# Reading a minibinder interface on the nucleoid-associated protein EH225_11160

The surface this binder covers is mostly helical: a long stretch near the N-terminus of the bacterial nucleoid-associated protein EH225_11160, and a second stretch toward its C-terminus. Both mix greasy methionines with polar glutamines. The binder, 64 residues long, lays two helices joined by a loop across them.

Target sequence: MKGGMNQILKQAQKMQEELSKVQENLVNITVEGSSGGGMVTVTANCQNQVLEVKIEQEVIDPDDKEMLEDLVAAAVNQALENAQKRSQEEMSKVTGGMLGNLPGGFKLPGM

Starting binder: VSAREVIAYLLRLLRQLDRRERRLRRGPGGGPDHASQARIYRRLKRQVRRMLREARRELRREAA

In silico complex, binder last:
Amino acid sequence: MKGGMNQILKQAQKMQEELSKVQENLVNITVEGSSGGGMVTVTANCQNQVLEVKIEQEVIDPDDKEMLEDLVAAAVNQALENAQKRSQEEMSKVTGGMLGNLPGGFKLPGM
Amino acid sequence: VSAREVIAYLLRLLRQLDRRERRLRRGPGGGPDHASQARIYRRLKRQVRRMLREARRELRREAA
């Protein structure tokens, strides 16, 4: 068999293997979001599962439920945004490894 | 490993990447908010298409 074909196969297999490892590991990577200067803190993983919500007692006011609801929503949204950013970073290792290993600085036109 | 086998593998990988991209765009609660992850799958698909083009060129050389 020709060496160029074996090299193509190895590159594709490595890409698939790295993608699978990153996908499996995303559940184990956690991120945080916060609001109100840290009065509400949310922990999520990189598969967009919210794991924990911590609310400081100072923000718990039965007469102002709307403020708490807004702070929780803001903290959740930030945590999920951070999860997406971290997931993108982890996934880009698959593409960056492929591009960075090519001689002559291989580049894809347009993006 | 033959060019035909490599082409078949690349086509399967391309379909897998396409399915993952589509799930990010259409999944429950996932909608457009997963656009940045979908872009990564599109970039991976472009790399696989380049590999496929190269493998098809090699197959044509073997047929000659």

At the start, the binder's first helix runs along target M5, L9, A12, Q16 and L19. Its second helix meets target I8 and M15 and reaches over to Q88, M91 and T95.

Every structure and outcome here is a model's prediction, and none comes from a laboratory measurement. Each trial makes substitutions in the binder and is compared with the parent, the best design up to that point.

## Trial 1: Positions 10 and 13

Changing L to M at position 10 and L to A at position 13 is predicted to destabilize the complex severely. The model can no longer place the binder reliably.

In the parent, both residues sit in the first helix: L10 only grazes target I8 and A12, while L13 rests against target A12 and Q16. Shrinking L13 plausibly leaves a hollow, though the methionine may contribute. The starting design remains the parent.

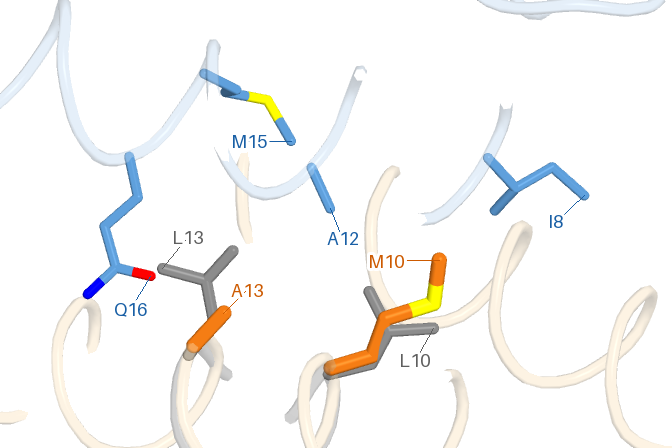
L to A at position 13 and L to M at position 10 near target I8, A12, M15 and Q16, with old side chains gray, new ones orange and target residues blue. Each close-up shows one of several predicted models, with close polar atoms joined by dashes; a bond that most other predictions lack is treated as absent in the text.

## Trial 2: Positions 20 and 37

With R to Y at position 20 and Q to E at position 37, the design outperforms its parent in silico.

On the first helix, Y20 keeps the arginine's contact with target L19 and adds Q23. On the second, Q37 only skimmed target Q84 and S87, whereas E37 hydrogen-bonds to S87 and lies against Q88 and M91. A broad aromatic ring suits a leucine, and a carboxylate is a good acceptor for a serine hydroxyl, so either could help. Both carry forward into the new parent.

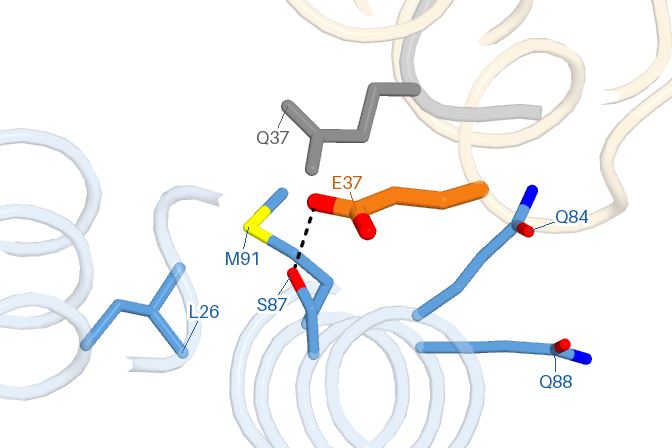
Q to E at position 37, with target L26, Q84, S87, Q88 and M91.

## Trial 3: Positions 10 and 43

Next come L to A at position 10 and R to P at position 43, a pair predicted to be harmful.

Binder A10 loses the leucine's faint touch on the target. P43 still meets target L99, as the arginine did, but binder E37 loses its hydrogen bond to target S87 and its contact with M91. Proline lacks the backbone NH that a helix relies on, so it may distort the second helix and displace E37. The parent stays.

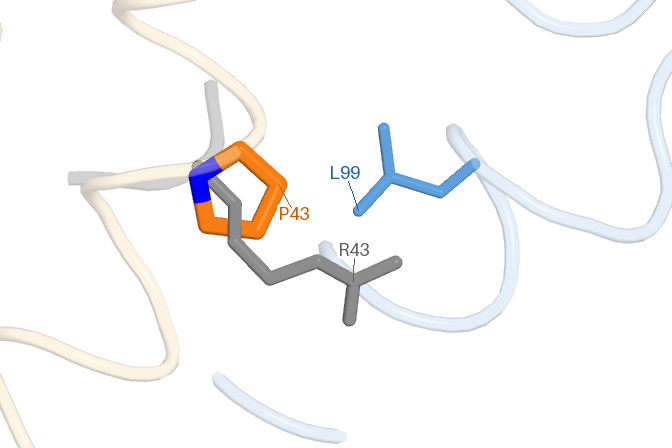
R to P at position 43 beside target L99, with the old binder laid onto the new pose.

## Trial 4: Positions 13 and 58

L to I at position 13, together with E to K at position 58, makes the design much less likely to bind, by the model. No dependable arrangement of the complex emerges.

The parent's L13 fits against target A12, M15 and Q16, and its E58, late in the second helix, lies by target M1 and M5. Isoleucine is as greasy as leucine but branches closer to the backbone. Taken with trial 1, this hints that leucine's shape matters, although the charge reversal at position 58 could also be responsible.

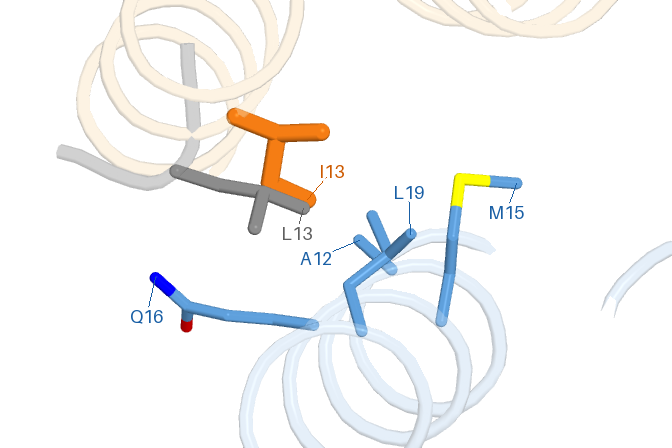
L to I at position 13, with target A12, M15, Q16 and L19.

## Trial 5: Positions 23 and 27

This variant has R to A at position 23 and G to R at position 27. It outperforms the parent in silico by a wide margin.

Binder R23 only brushed target Q23 and Q47, and the alanine gives that up. In the loop, G27 had no lasting contact, but R27 reaches target N48 and hydrogen-bonds to Q84. Nearby, binder D33 gains a backbone hydrogen bond to target Q84 and settles against Q84 and K85.

Arginine's long side chain, tipped with hydrogen-bond donors, seems well suited to tying the loop to this polar patch, though the two substitutions are not tested apart. This design becomes the parent.

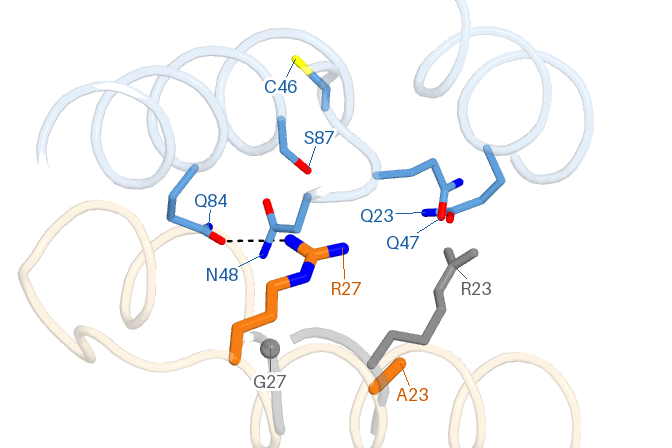
G to R at position 27 and R to A at position 23, with target Q23, C46, Q47, N48, Q84 and S87.

## Trial 6: Positions 31 and 36

G to S at position 31 and S to G at position 36 are together predicted to destabilize the complex.

In the loop, S31 picks up only a glancing contact with target Q84. In the second helix, G36 keeps little of the serine's contact with target Q88. Binder R27 loses its hydrogen bond to Q84, and D33 slips off Q84 and K85. The loop may need glycine's flexibility, or the helix may be loosened by it, and neither substitution is kept.

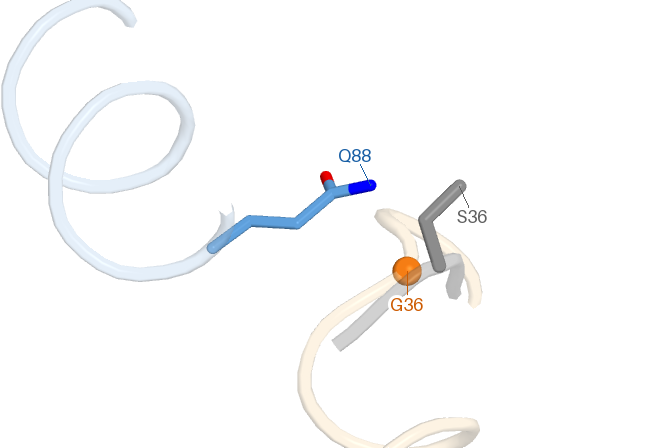
S to G at position 36, beside target Q88.

## Trial 7: Positions 6 and 55

A design carrying V to I at position 6 and A to M at position 55 underperforms badly in silico.

Binder V6 and A55 flank target M5 from opposite helices. I6 keeps M5 but trades target I8 for L9, while M55 adds I8. Far away, binder R27 and D33 both lose their hydrogen bonds to target Q84. Extra bulk at this end may shift the whole binder, costing more than the added hydrophobic contact returns.

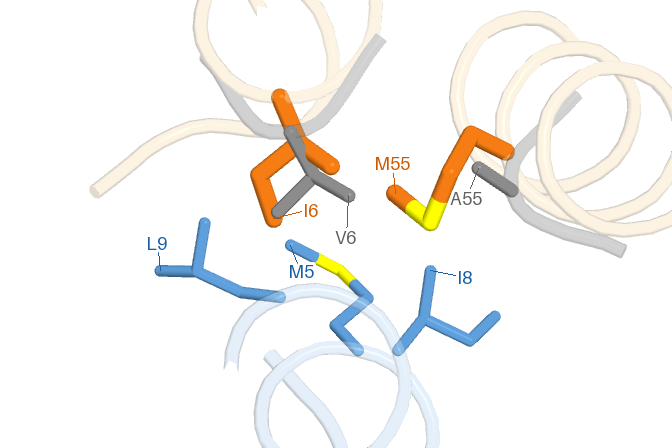
V to I at position 6 and A to M at position 55, with target M5, I8 and L9.

## Trial 8: Positions 33 and 62

Swapping D to A at position 33 and E to R at position 62 is predicted to be harmless, with no clear gain either.

Binder A33 still lies against target Q84 and K85, although the backbone hydrogen bond to Q84 disappears. Position 62 stays clear of the target with either side chain. The aspartate's charge therefore looks dispensable, despite the neighboring target lysine. The parent is retained.

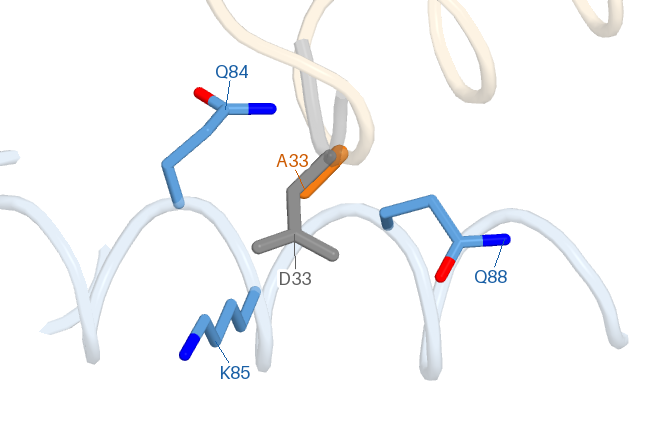
D to A at position 33, with target Q84, K85 and Q88.

## Trial 9: Positions 16 and 47

Here the substitutions are Q to R at position 16 and Q to I at position 47, and the model finds binding far less likely.

Binder R16 preserves the hydrogen bond to target Q16 but loses L19. I47 keeps target M15 and exchanges M98 for F106. Meanwhile binder R27, D33 and E37 all lose hydrogen bonds to target Q84, and D33 ends up near the like-charged target E81. Binder H34 gains a bond to Q84, but that apparently cannot make up for the rearrangement.

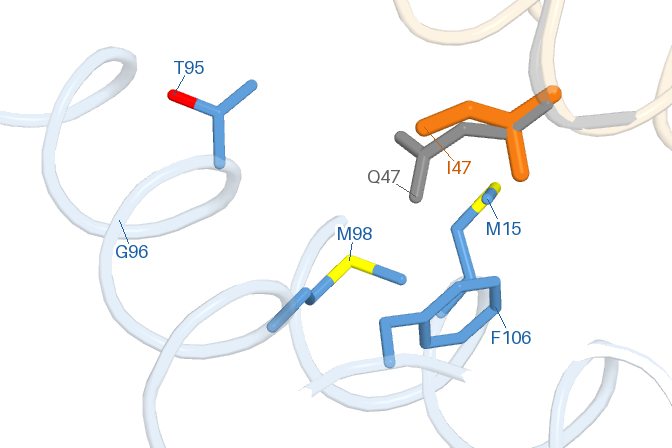
Q to I at position 47, with target M15, T95, G96, M98 and F106.

## Trial 10: Positions 31 and 40

Pairing G to S at position 31 with I to H at position 40 is predicted to be very harmful. The binder's placement becomes uncertain altogether.

In the parent, G31 makes no lasting target contact, while I40 in the second helix nestles against target M91 and S92. Histidine's polar ring is probably a poor partner for that methionine. The same serine appears in trial 6 with a milder loss, which points toward H40 without isolating it.

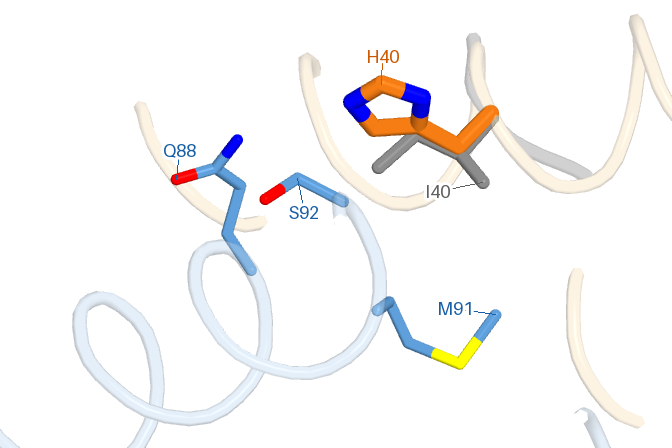
I to H at position 40 near target Q88, M91 and S92, with the variant laid onto the earlier design's pose.

## Trial 11: Positions 27 and 44

After R to H at position 27 and L to P at position 44, the design heavily underperforms its parent in silico.

The shorter H27 hardly reaches target N48 and makes no hydrogen bond to Q84, and binder D33 loses its hold on Q84 and K85. Binder L44 bridged target M15 and V94, whereas P44 meets T95 instead. Losing arginine's reach or putting a proline in mid-helix could each explain the drop.

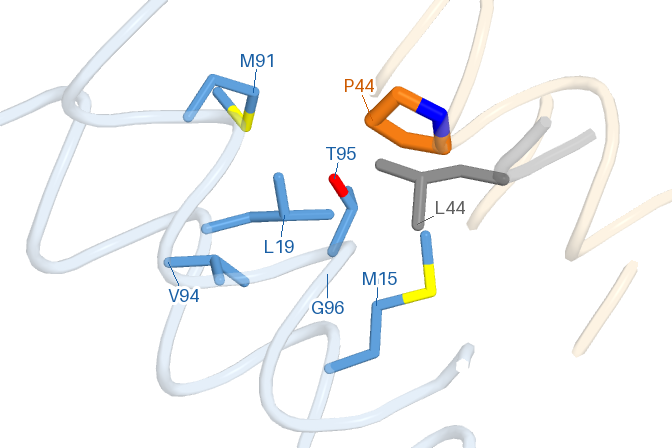
L to P at position 44, with target M15, L19, M91, V94, T95 and G96.

## Trial 12: Positions 9 and 50

Y to F at position 9 and R to A at position 50 leave the predicted stability of the complex essentially unchanged.

Binder F9 covers target L9, A12 and Q13, as the tyrosine did, and also touches Q16. A50 gives up the arginine's contact with target L108. Unless the two effects cancel, neither the tyrosine hydroxyl nor that outlying contact matters much. The parent stays as it is.

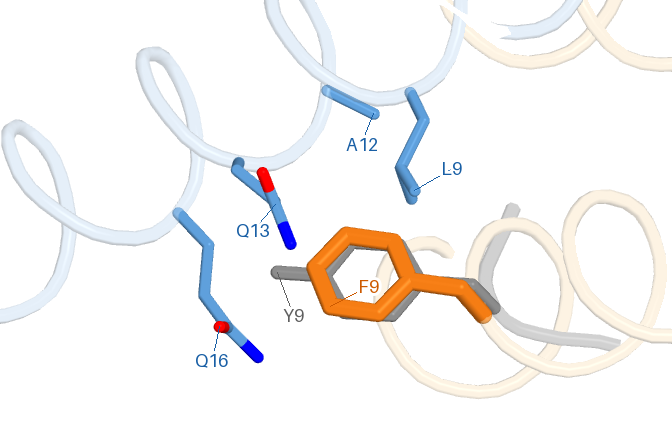
Y to F at position 9, with target L9, A12, Q13 and Q16.

## Trial 13: Positions 37 and 54

The combination of E to A at position 37 and E to Q at position 54 is predicted to destabilize the complex sharply.

The parent's E37 hydrogen-bonds to target Q84, S87 and the backbone of Q88, and leans on M91. A37 retains only a faint touch on Q88, and binder R27 and D33 lose their bonds to Q84 too. Since Q54 keeps the glutamate's contact with target I8, the dismantled network around position 37 is the likelier cause.

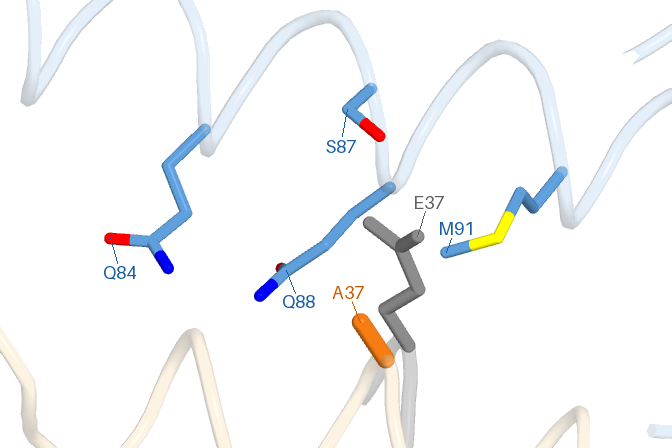
E to A at position 37, with target Q84, S87, Q88 and M91.

## Trial 14: Positions 9 and 33

By the model, Y to K at position 9 plus D to G at position 33 makes binding much less likely.

Binder K9 reaches target L9 and Q13 but no longer covers A12, and G33 has only a trace of contact with target Q84. Phenylalanine and alanine were tolerated at these positions earlier. That suggests position 9 benefits from a flat ring, position 33 from a helix-friendly side chain, or both.

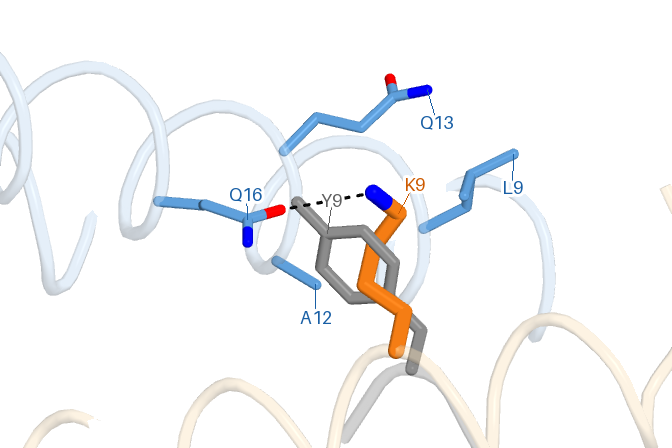
Y to K at position 9, with target L9, A12, Q13 and Q16.

## Trial 15: Positions 9 and 51

With Y to Q at position 9 and M to L at position 51, the variant underperforms in silico by a large margin.

Binder Q9 keeps target L9 and A12 and hydrogen-bonds to Q16, but loses Q13. In the second helix, L51 holds target I8 while losing Q11, and binder Q47 comes off target M15. A new hydrogen bond may be poor compensation for an aromatic face, though the shorter reach of L51 could also count.

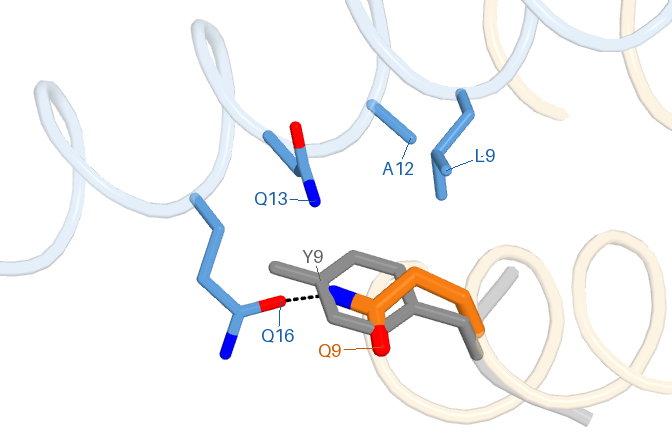
Y to Q at position 9, with target L9, A12, Q13 and Q16.

## Trial 16: Positions 48 and 55

V to A at position 48 and A to L at position 55 are predicted to do serious harm. The model settles on no trustworthy binding position.

In the parent's second helix, V48 touches target M15 and A55 touches target M5. One substitution could open a gap while the other crowds a tight spot. Crowding would fit trial 7, which also enlarged position 55, but neither trial changes it alone.

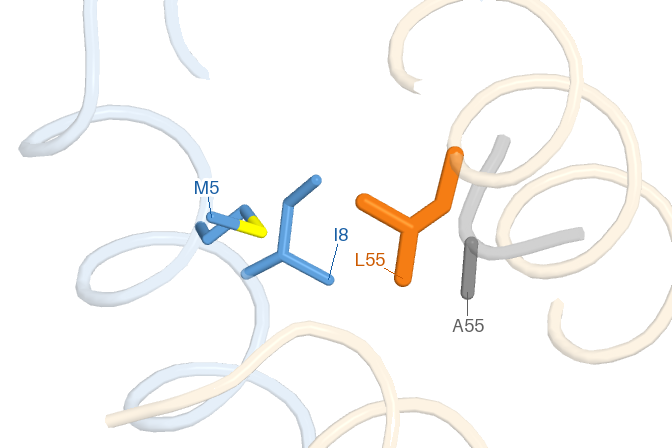
A to L at position 55, with target M5 and I8.

## Trial 17: Positions 6 and 24

Introducing V to A at position 6 and L to A at position 24 is predicted to destabilize the complex greatly.

Binder A6 keeps target M5 but loses I8. A24 drops the leucine's light contact with target Q84, and binder R27 loses its hydrogen bond there. L24 may help brace the loop. Position 6 has now fared poorly with both a larger and a smaller side chain, so valine may be the best fit, though each came with a second substitution.

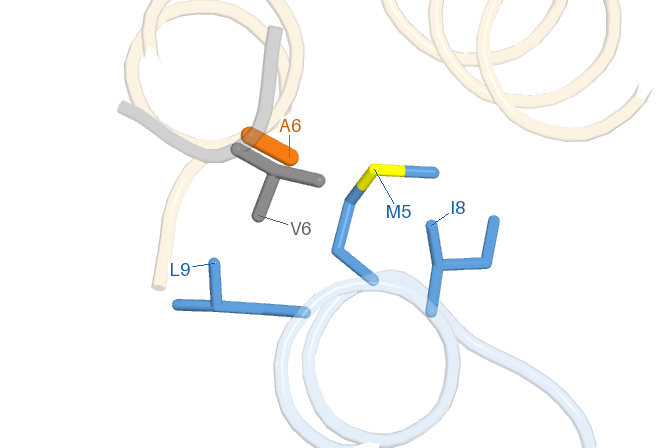
V to A at position 6, with target M5, I8 and L9.

## Trial 18: Positions 43 and 44

For R to K at position 43 and L to Y at position 44, the model rates binding as far less likely.

Binder K43 keeps the positive charge but loses the arginine's hydrogen bond to the backbone of target V94. Y44 leaves target M15 and V94 for M98 and L99, and binder D33 and E37 lose hydrogen bonds to target Q84. Like proline, tyrosine fails to reproduce leucine's bridge, which suggests the site calls for a medium-sized aliphatic side chain.

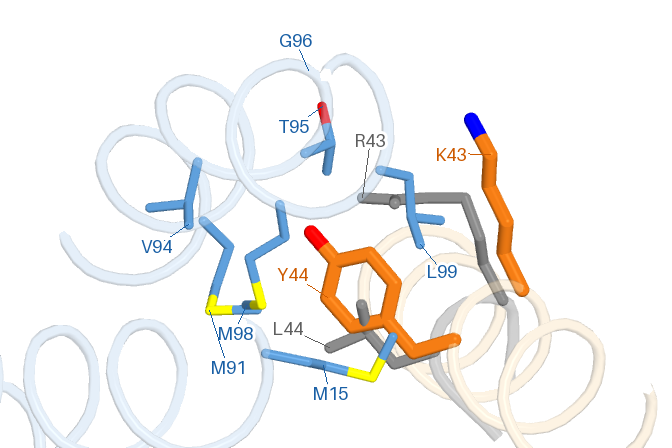
L to Y at position 44 and R to K at position 43, with target M15, M91, V94, T95, G96, M98 and L99.

## The best design

The design from trial 5 is the best overall. It far outperforms the start in silico, and its interface is predicted with confidence. It carries R to Y at position 20, R to A at position 23, G to R at position 27 and Q to E at position 37.

Final binder: VSAREVIAYLLRLLRQLDRYERALRRRPGGGPDHASEARIYRRLKRQVRRMLREARRELRREAA

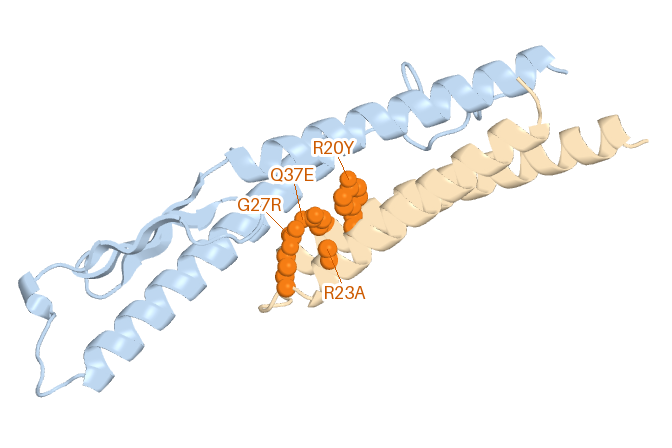
The whole final complex, with the target pale blue, the binder pale orange and side chains that differ from the start as orange spheres.

## What this target wants from a binder

Because the substitutions came in pairs, preferences at single positions are inferences. Along the target's N-terminal helix, the predictions favor closely fitted hydrophobic side chains: binder V6 and a small A55 around target M5, an aromatic Y or F at position 9 over target L9 and A12, L13 against target A12 and M15, and Y20 by target L19. Binder I40 and L44 extend this greasy face to target M91 and V94.

Around target Q84 and S87, the predictions favor a polar network, with a long hydrogen-bond donor at binder position 27 and a glutamate at position 37. Many poorer variants lose hydrogen bonds here, even when their substitutions lie far away.

Binder positions 50 and 62 look permissive, and position 33 accepts alanine. The predictions argue against proline or glycine in the second helix, extra bulk at position 55, polar replacements at positions 9 and 40, and reshaping the leucines at positions 13 and 44.